# Nanobody substitutions at a helix and strand of PurS

The only cysteine in the target sits on a helix among charged side chains, beside a strand bearing several acidic residues. Helix and strand together make up most of the site examined here. The target is the PurS subunit of phosphoribosylformylglycinamidine synthase from a Dadabacteria bacterium, and the binder is a 126-residue nanobody. All structures and outcomes are computed, and none has been confirmed by experiment.

Target sequence: MKQFSVKIEVKLKPVVLDPQGKAVLNALSGLGFSGVSDARVGKIVELTMEGASADEVGRKADEMCRKLLSNPVIEDSSVEITEK

Starting nanobody: DVQLVESGGGLVQAGGSLRVSCAASGRTSRLGEYGWFRQAPGKEREFVAAINRYTLSTYYADSVKGRFTISRDSAKNTVYLQMNSLKPEDTAVYYCAADKKARLSGYDIAEHYSYWGQGTQVTVSS

This is the structural model for those sequences.
């Protein structure tokens, strides 16, 4: 069995309002940072997985996204896999 | 690193078929998604097709859906674009692209792809 680093990014779809992003934008303005016109906040989930191949690990990672790590109605996800 | 080389372009009559190939070499085990884009003279580069390595899902621009098929031969590290029922408006330089991230959305955005081939010319005559 091989080891893989799995990086999963989860972001709200562009059409979905991002209250956390708006809060960050307001806070940055309040601290005196200018020139920031938008902010959006996402998640990164990093896993160490064992598997026979990157293809096997990738299929499992996609299933994890669908079942737990993202809500496909309001979020987009991406998967990046690197063998250790 | 990763290099992509397209081949198989040429001149074909309208209604004809052509298959272009993209050979990937180098650290290809890191790639999660492949795409085809095209650019006609004086026009912006546009999305044609993409394939997700892990889910095996395929995606197509509306203008080519039903006529073009993207596929991948993992043993040869080669991605294909089978183009059927070709029209003069399909005339363009076709570019192969790849990226480490496999995306559920945004696969049609050229800026999301880190690796690009040099392109192969496809010309469809009337």
């Amino acid at each position: 069995m091989k080891q893989f680093s799995v990086k999963i990014e989860v972001k709200l779809k562009p059409v979905v309002l991002d209250p956390q992003g708006k809060a960050v934008l307001n806070a940055l303005s309040g601290l005196g940072f200018s020139g920031v016109s938008d902010a959006r906040v996402g998640k990164i989930v990093e896993l160490t997985m064992e598997g026979a191949s990157a293809d096997e690990v990738g299929r499992k990672a996609d299933e994890m996204c669908r079942k737990l790590l993202s809500n496909p109605v309001i979020e987009d996800s991406s998967v990046e896999i690197t063998e250790k | 690193d990763v290099q992509l080389v397209e081949s198989g372009g040429g001149l074909v009559q309208a209604g004809g078929s052509l298959r272009v190939s993209c050979a990937a070499s180098g650290r290809t085990s890191r790639l999660g998604e492949y795409g085809w884009f095209r650019q006609a003279p004086g026009k912006e580069r546009e999305f044609v097709a993409a394939i997700n390595r892990y889910t095996l899902s395929t995606y197509y621009a509306d203008s080519v859906k039903g006529r073009f098929t993207i596929s991948r031969d993992s043993a040869k590290n080669t991605v294909y674009l089978q183009m059927n029922s070709l029209k003069p408006e399909d005339t363009a330089v076709y570019y192969c692209a790849a990226d480490k991230k496999a995306r559920l959305s945004g696969y049609d955005i050229a800026e999301h792809y880190s690796y690009w081939g040099q392109g192969t010319q496809v010309t469809v005559s009337s």

Residues are numbered sequentially along each chain, not by an antibody scheme. The nanobody's CDR2 meets the target helix around Asp55 and Asp62, while CDR3 runs along the target strand, making backbone hydrogen bonds to Ser77 and Val79. Each variant is compared with the baseline, the best design so far.

## 1. R103H

Arg103 in CDR3 only grazes the target's Ser77 and Ser78. Histidine here is predicted to be beneficial, and the variant becomes the baseline. His103 rests against Ser78, probably because a compact ring settles on this small strand residue more readily than a long, flexible chain.

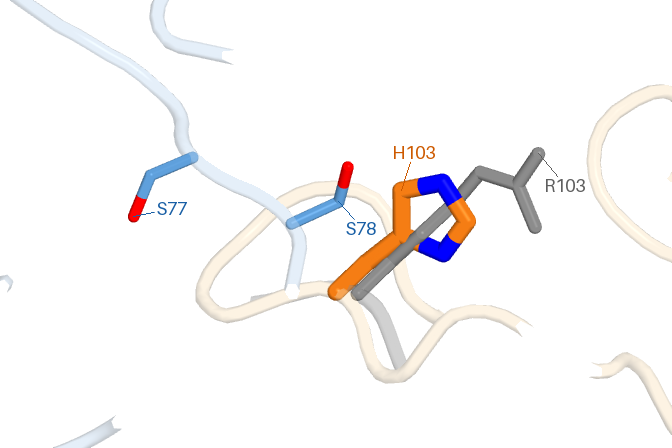
R103H beside target Ser77 and Ser78, with the old side chain gray, the new one orange and target residues blue. The close-ups each come from a single predicted structure, whose polar contacts are dashed; only those that persist from model to model count as bonds in the text.

## 2. Y54D

Tyr54 in CDR2 lies against the target's Ala54, Gly58 and Ile81. The substitution is predicted to be strongly deleterious and is dropped. The variant cannot be placed reliably on the target. A short, charged aspartate is probably a poor substitute for a broad ring on this largely nonpolar patch.

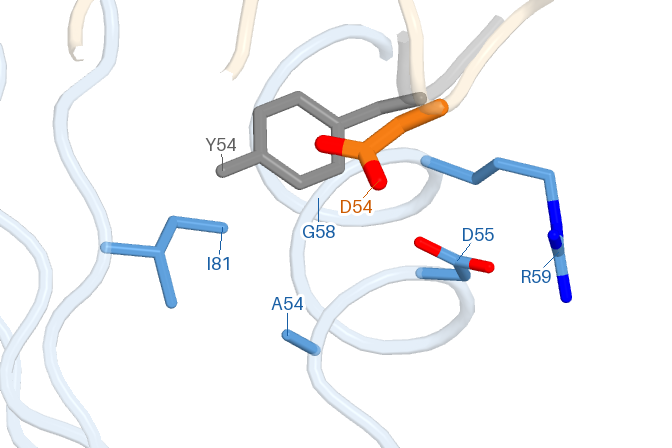
Y54D laid onto the baseline's pose, with target Ala54, Asp55, Gly58, Arg59 and Ile81.

## 3. R53E

Arg53, also in CDR2, forms a salt bridge with the target's Asp55. Reversing its charge is predicted to be strongly deleterious, so arginine stays. Glu53 hardly reaches Asp55, and the binder's Lys100 loses a salt bridge to target Glu80. The binder's Tyr54 gains a hydrogen bond to the backbone of target Ile81, and its Thr55 meets target Arg59, but these apparently cannot make up for the lost charge pairing.

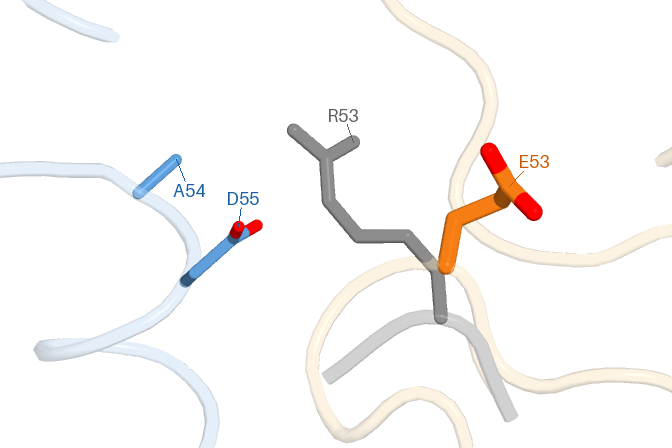
R53E with target Ala54 and Asp55.

## 4. K101S

Lys101 in CDR3 makes a salt bridge with target Glu9 and leans on Ser78. Serine is predicted to be neutral, leaving the baseline unchanged. Ser101 only brushes the target's Ser78, Val79 and Glu80. The bridge to Glu9 therefore seems dispensable, as solvent-exposed ion pairs often are.

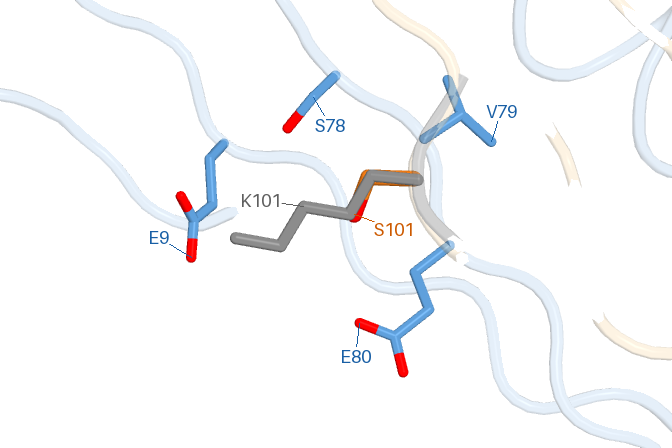
K101S with target Glu9, Ser78, Val79 and Glu80.

## 5. R53N

This variant puts a neutral amide in place of Arg53, the binder's salt-bridge partner for target Asp55. The predicted effect is strongly deleterious, and the substitution is discarded. Asn53 makes only marginal contact with Asp55, and the bridge from binder Lys100 to target Glu80 again disappears. Since an uncharged residue also fares badly, repulsion alone cannot account for R53E. Arginine's reach and positive charge are the likely requirement.

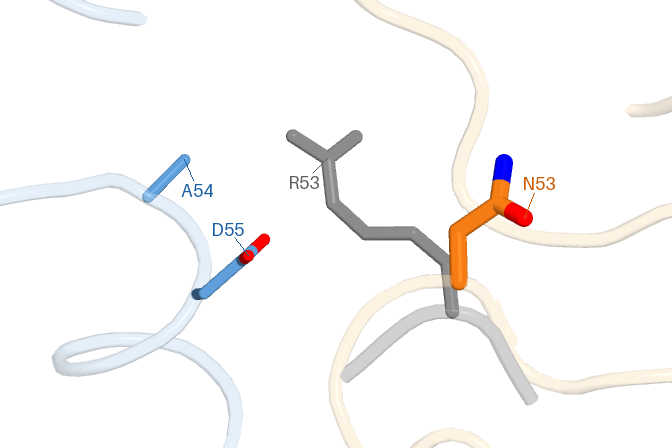
R53N with target Ala54 and Asp55.

## 6. K101Y

Tyrosine replaces binder Lys101, which pairs with target Glu9 and touches Ser78. This is predicted to be strongly deleterious, and lysine is retained. No dependable bound arrangement emerges. Serine gives up the same salt bridge at no evident cost, so the trouble more likely lies in fitting a bulky, rigid ring beside the strand.

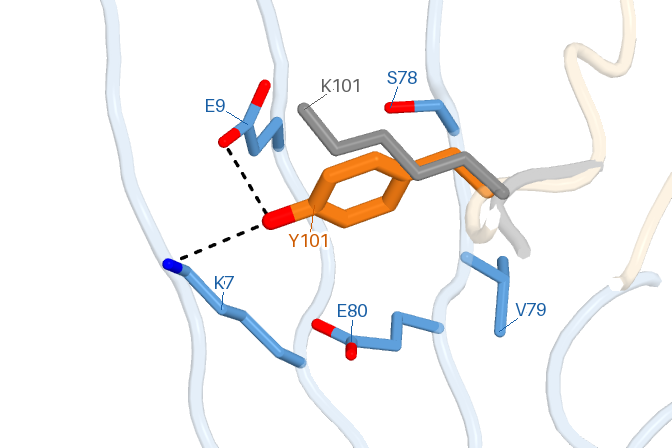
K101Y with target Lys7, Glu9, Ser78, Val79 and Glu80.

## 7. S105A

Ser105 in CDR3 hydrogen-bonds to the target's Asp76. Removing its hydroxyl is predicted to be deleterious, so the baseline stands. Ala105 still touches Asp76, but a methyl group cannot donate a hydrogen bond to a carboxylate, which probably explains the loss.

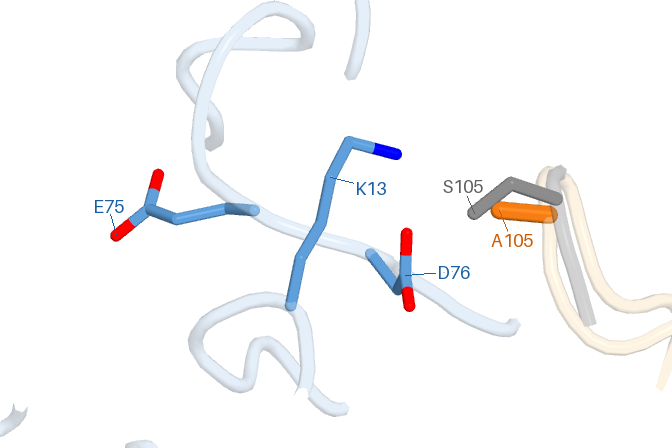
S105A with target Lys13, Glu75 and Asp76.

## 8. G106N

Gly106, the next CDR3 residue, has no persistent contact with the target. Asparagine is predicted to be beneficial and is carried forward alongside His103. Asn106 lies against target Asp76 and hydrogen-bonds to it. The gain plausibly comes from giving this acidic residue another polar partner next to binder Ser105.

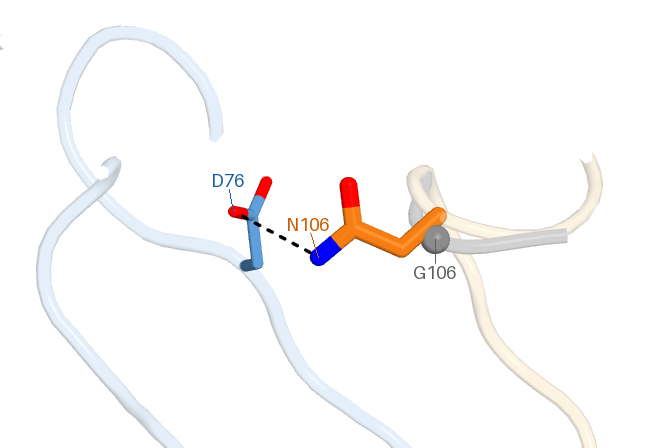
G106N with target Asp76.

## 9. A102G

Ala102 in CDR3 forms a backbone-to-backbone hydrogen bond with target Val79. Trimming it to glycine is predicted to be strongly deleterious, and the variant is set aside. Its position on the target is uncertain. Glycine retains the backbone groups needed for the bond, so the likely cause is added flexibility or the loss of a side chain that helps seat the loop.

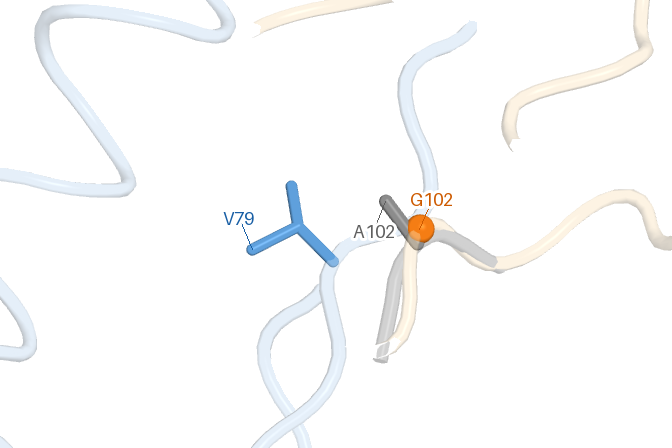
A102G with target Val79.

## 10. L104V

Leu104 in CDR3 nestles against Asp62, Cys65 and Arg66 on the target helix, while its backbone bonds to that of target Ser77. The prediction for valine is deleterious, so leucine remains. Val104 keeps the backbone bond and touches Arg66 and Ser77, but loses Asp62 and Cys65. It appears too short to fill the space between strand and helix.

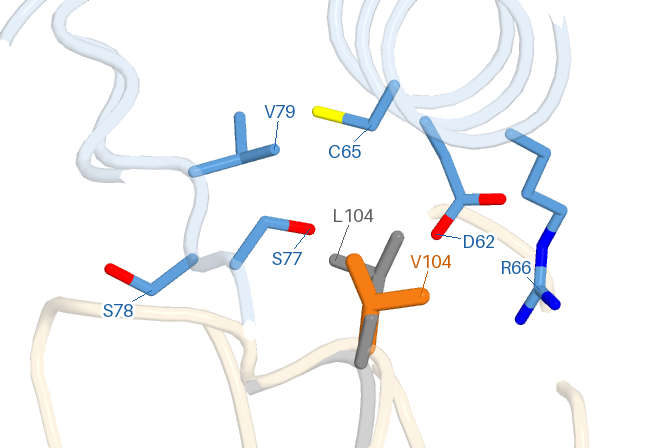
L104V with target Asp62, Cys65, Arg66, Ser77, Ser78 and Val79.

## 11. L104M

Methionine now takes the place of binder Leu104 and its contacts with target Asp62, Cys65, Arg66 and the Ser77 backbone. It is predicted to be deleterious and is not kept. Met104 preserves the backbone bond and touches Asp62 and Ser77, but leaves Cys65 and Arg66. Both replacements lose the cysteine, suggesting that leucine's branched shape matters beyond length or hydrophobicity alone.

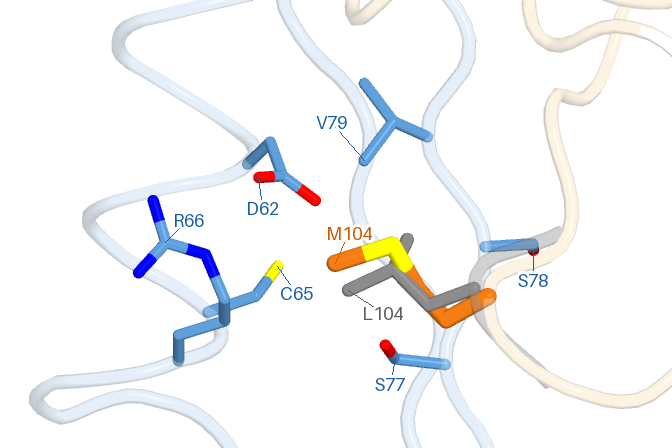
L104M with target Asp62, Cys65, Arg66, Ser77, Ser78 and Val79.

## 12. Y54Q

Glutamine replaces binder Tyr54, the ring covering target Ala54, Gly58 and Ile81. A strongly deleterious effect is predicted, and tyrosine stays. As with aspartate, no trustworthy pose is found. Glutamine is longer and uncharged, so the common problem is probably the missing aromatic surface, which suits the flat patch a helical glycine leaves open.

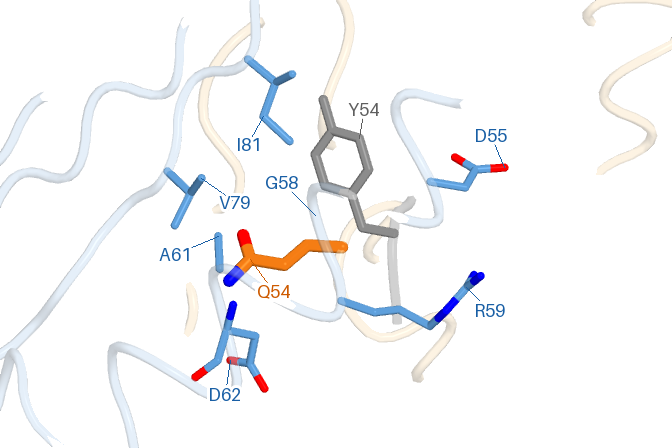
Y54Q with target Asp55, Gly58, Arg59, Ala61, Asp62, Val79 and Ile81.

## 13. A102F

Binder Ala102, held to target Val79 through its backbone, is enlarged to phenylalanine. The substitution is predicted to be beneficial and joins the baseline. Phe102 keeps the backbone bond and presses against target Asp62 and Val79. In the binder, Thr55 now meets target Arg59 and Lys101 meets Val79 and Glu80, while Leu104 gives up Asp62. The ring probably fills space between helix and strand, consistent with the order of glycine, alanine and phenylalanine from least to most favored.

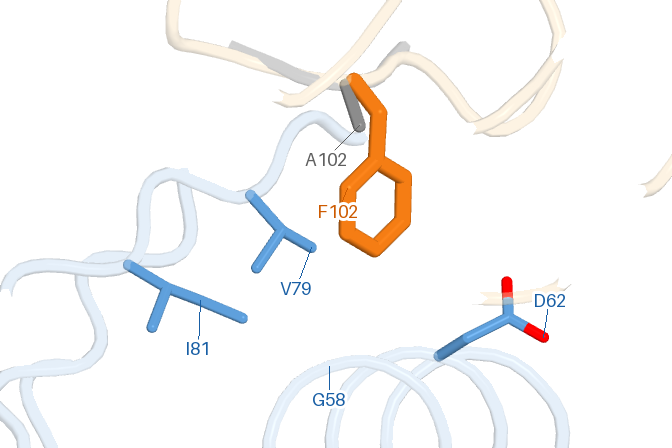
A102F with target Gly58, Asp62, Val79 and Ile81.

## 14. R30F

Arg30 in CDR1 makes no lasting contact with the target. Phenylalanine is predicted to be neutral and is not adopted. Phe30 is equally disengaged, which likely explains why so large a chemical change has so little effect.

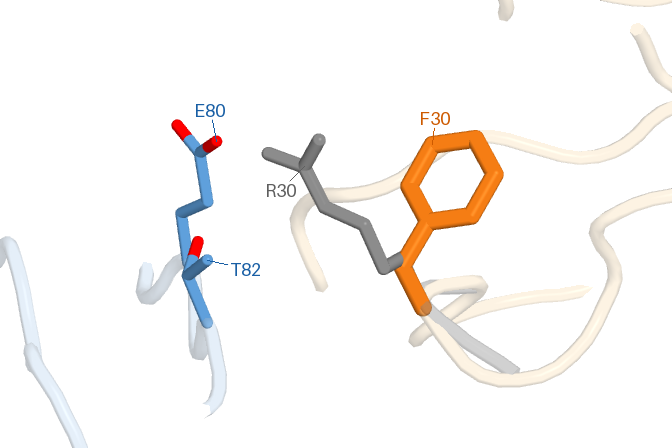
R30F with target Glu80 and Thr82.

## 15. Y59E

Tyr59 in CDR2 just skims target Arg66. The change to glutamate is predicted to be neutral, and the baseline holds. Glu59 has no stable target contact. An opposite charge nearby is evidently not enough to produce a salt bridge at this edge of the interface.

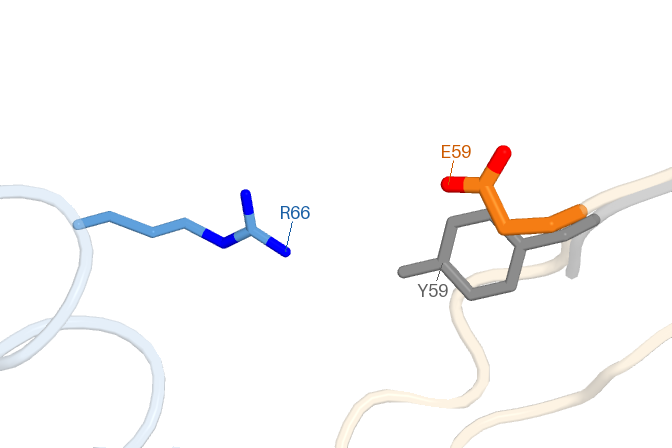
Y59E with target Arg66.

## 16. K101R

In this baseline, binder Lys101 pairs with target Glu9 and lies along Ser78, Val79 and Glu80. With arginine the predicted effect is neutral, so lysine is kept. Arg101 touches Ser78 and Val79 but loses Glu80 and the bridge to Glu9. As with serine, that bridge seems to contribute little.

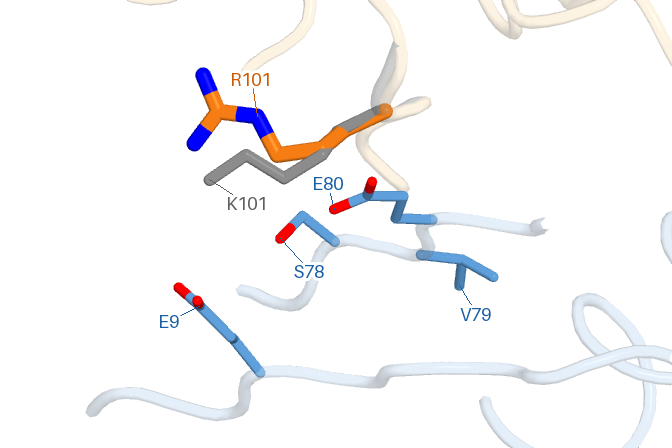
K101R with target Glu9, Ser78, Val79 and Glu80.

## The resulting design

The best design combines R103H, G106N and A102F, all in CDR3. It is predicted to be a large improvement on the start, and its interface is modelled with confidence.

Final nanobody: DVQLVESGGGLVQAGGSLRVSCAASGRTSRLGEYGWFRQAPGKEREFVAAINRYTLSTYYADSVKGRFTISRDSAKNTVYLQMNSLKPEDTAVYYCAADKKFHLSNYDIAEHYSYWGQGTQVTVSS

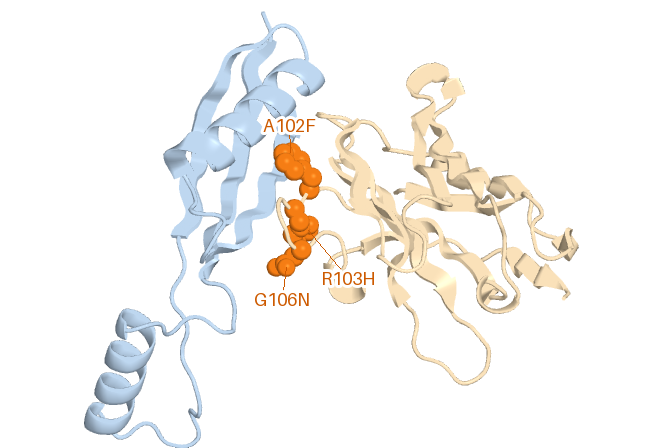
The final complex, with the target pale blue, the binder pale orange and the side chains that differ from the start as orange spheres.

## What the target favors

Along the target strand, the predictions favor a CDR3 that pairs its backbone with Ser77 and Val79 while reaching toward the helix. That means phenylalanine at binder position 102, against target Asp62 and Val79, and leucine at 104, against Cys65 and Arg66. A compact histidine at 103 suits target Ser78, and hydrogen-bonding side chains at 105 and 106, serine and asparagine, suit target Asp76. In CDR2, the predictions favor arginine at 53 for target Asp55 and tyrosine at 54 over target Ala54, Gly58 and Ile81.

They disfavor acidic or amide residues at binder positions 53 and 54, glycine at 102, valine or methionine at 104, and loss of the hydroxyl at 105. Position 101 accepts lysine, serine or arginine but not tyrosine, and the changes tried at peripheral positions 30 and 59 make little predicted difference.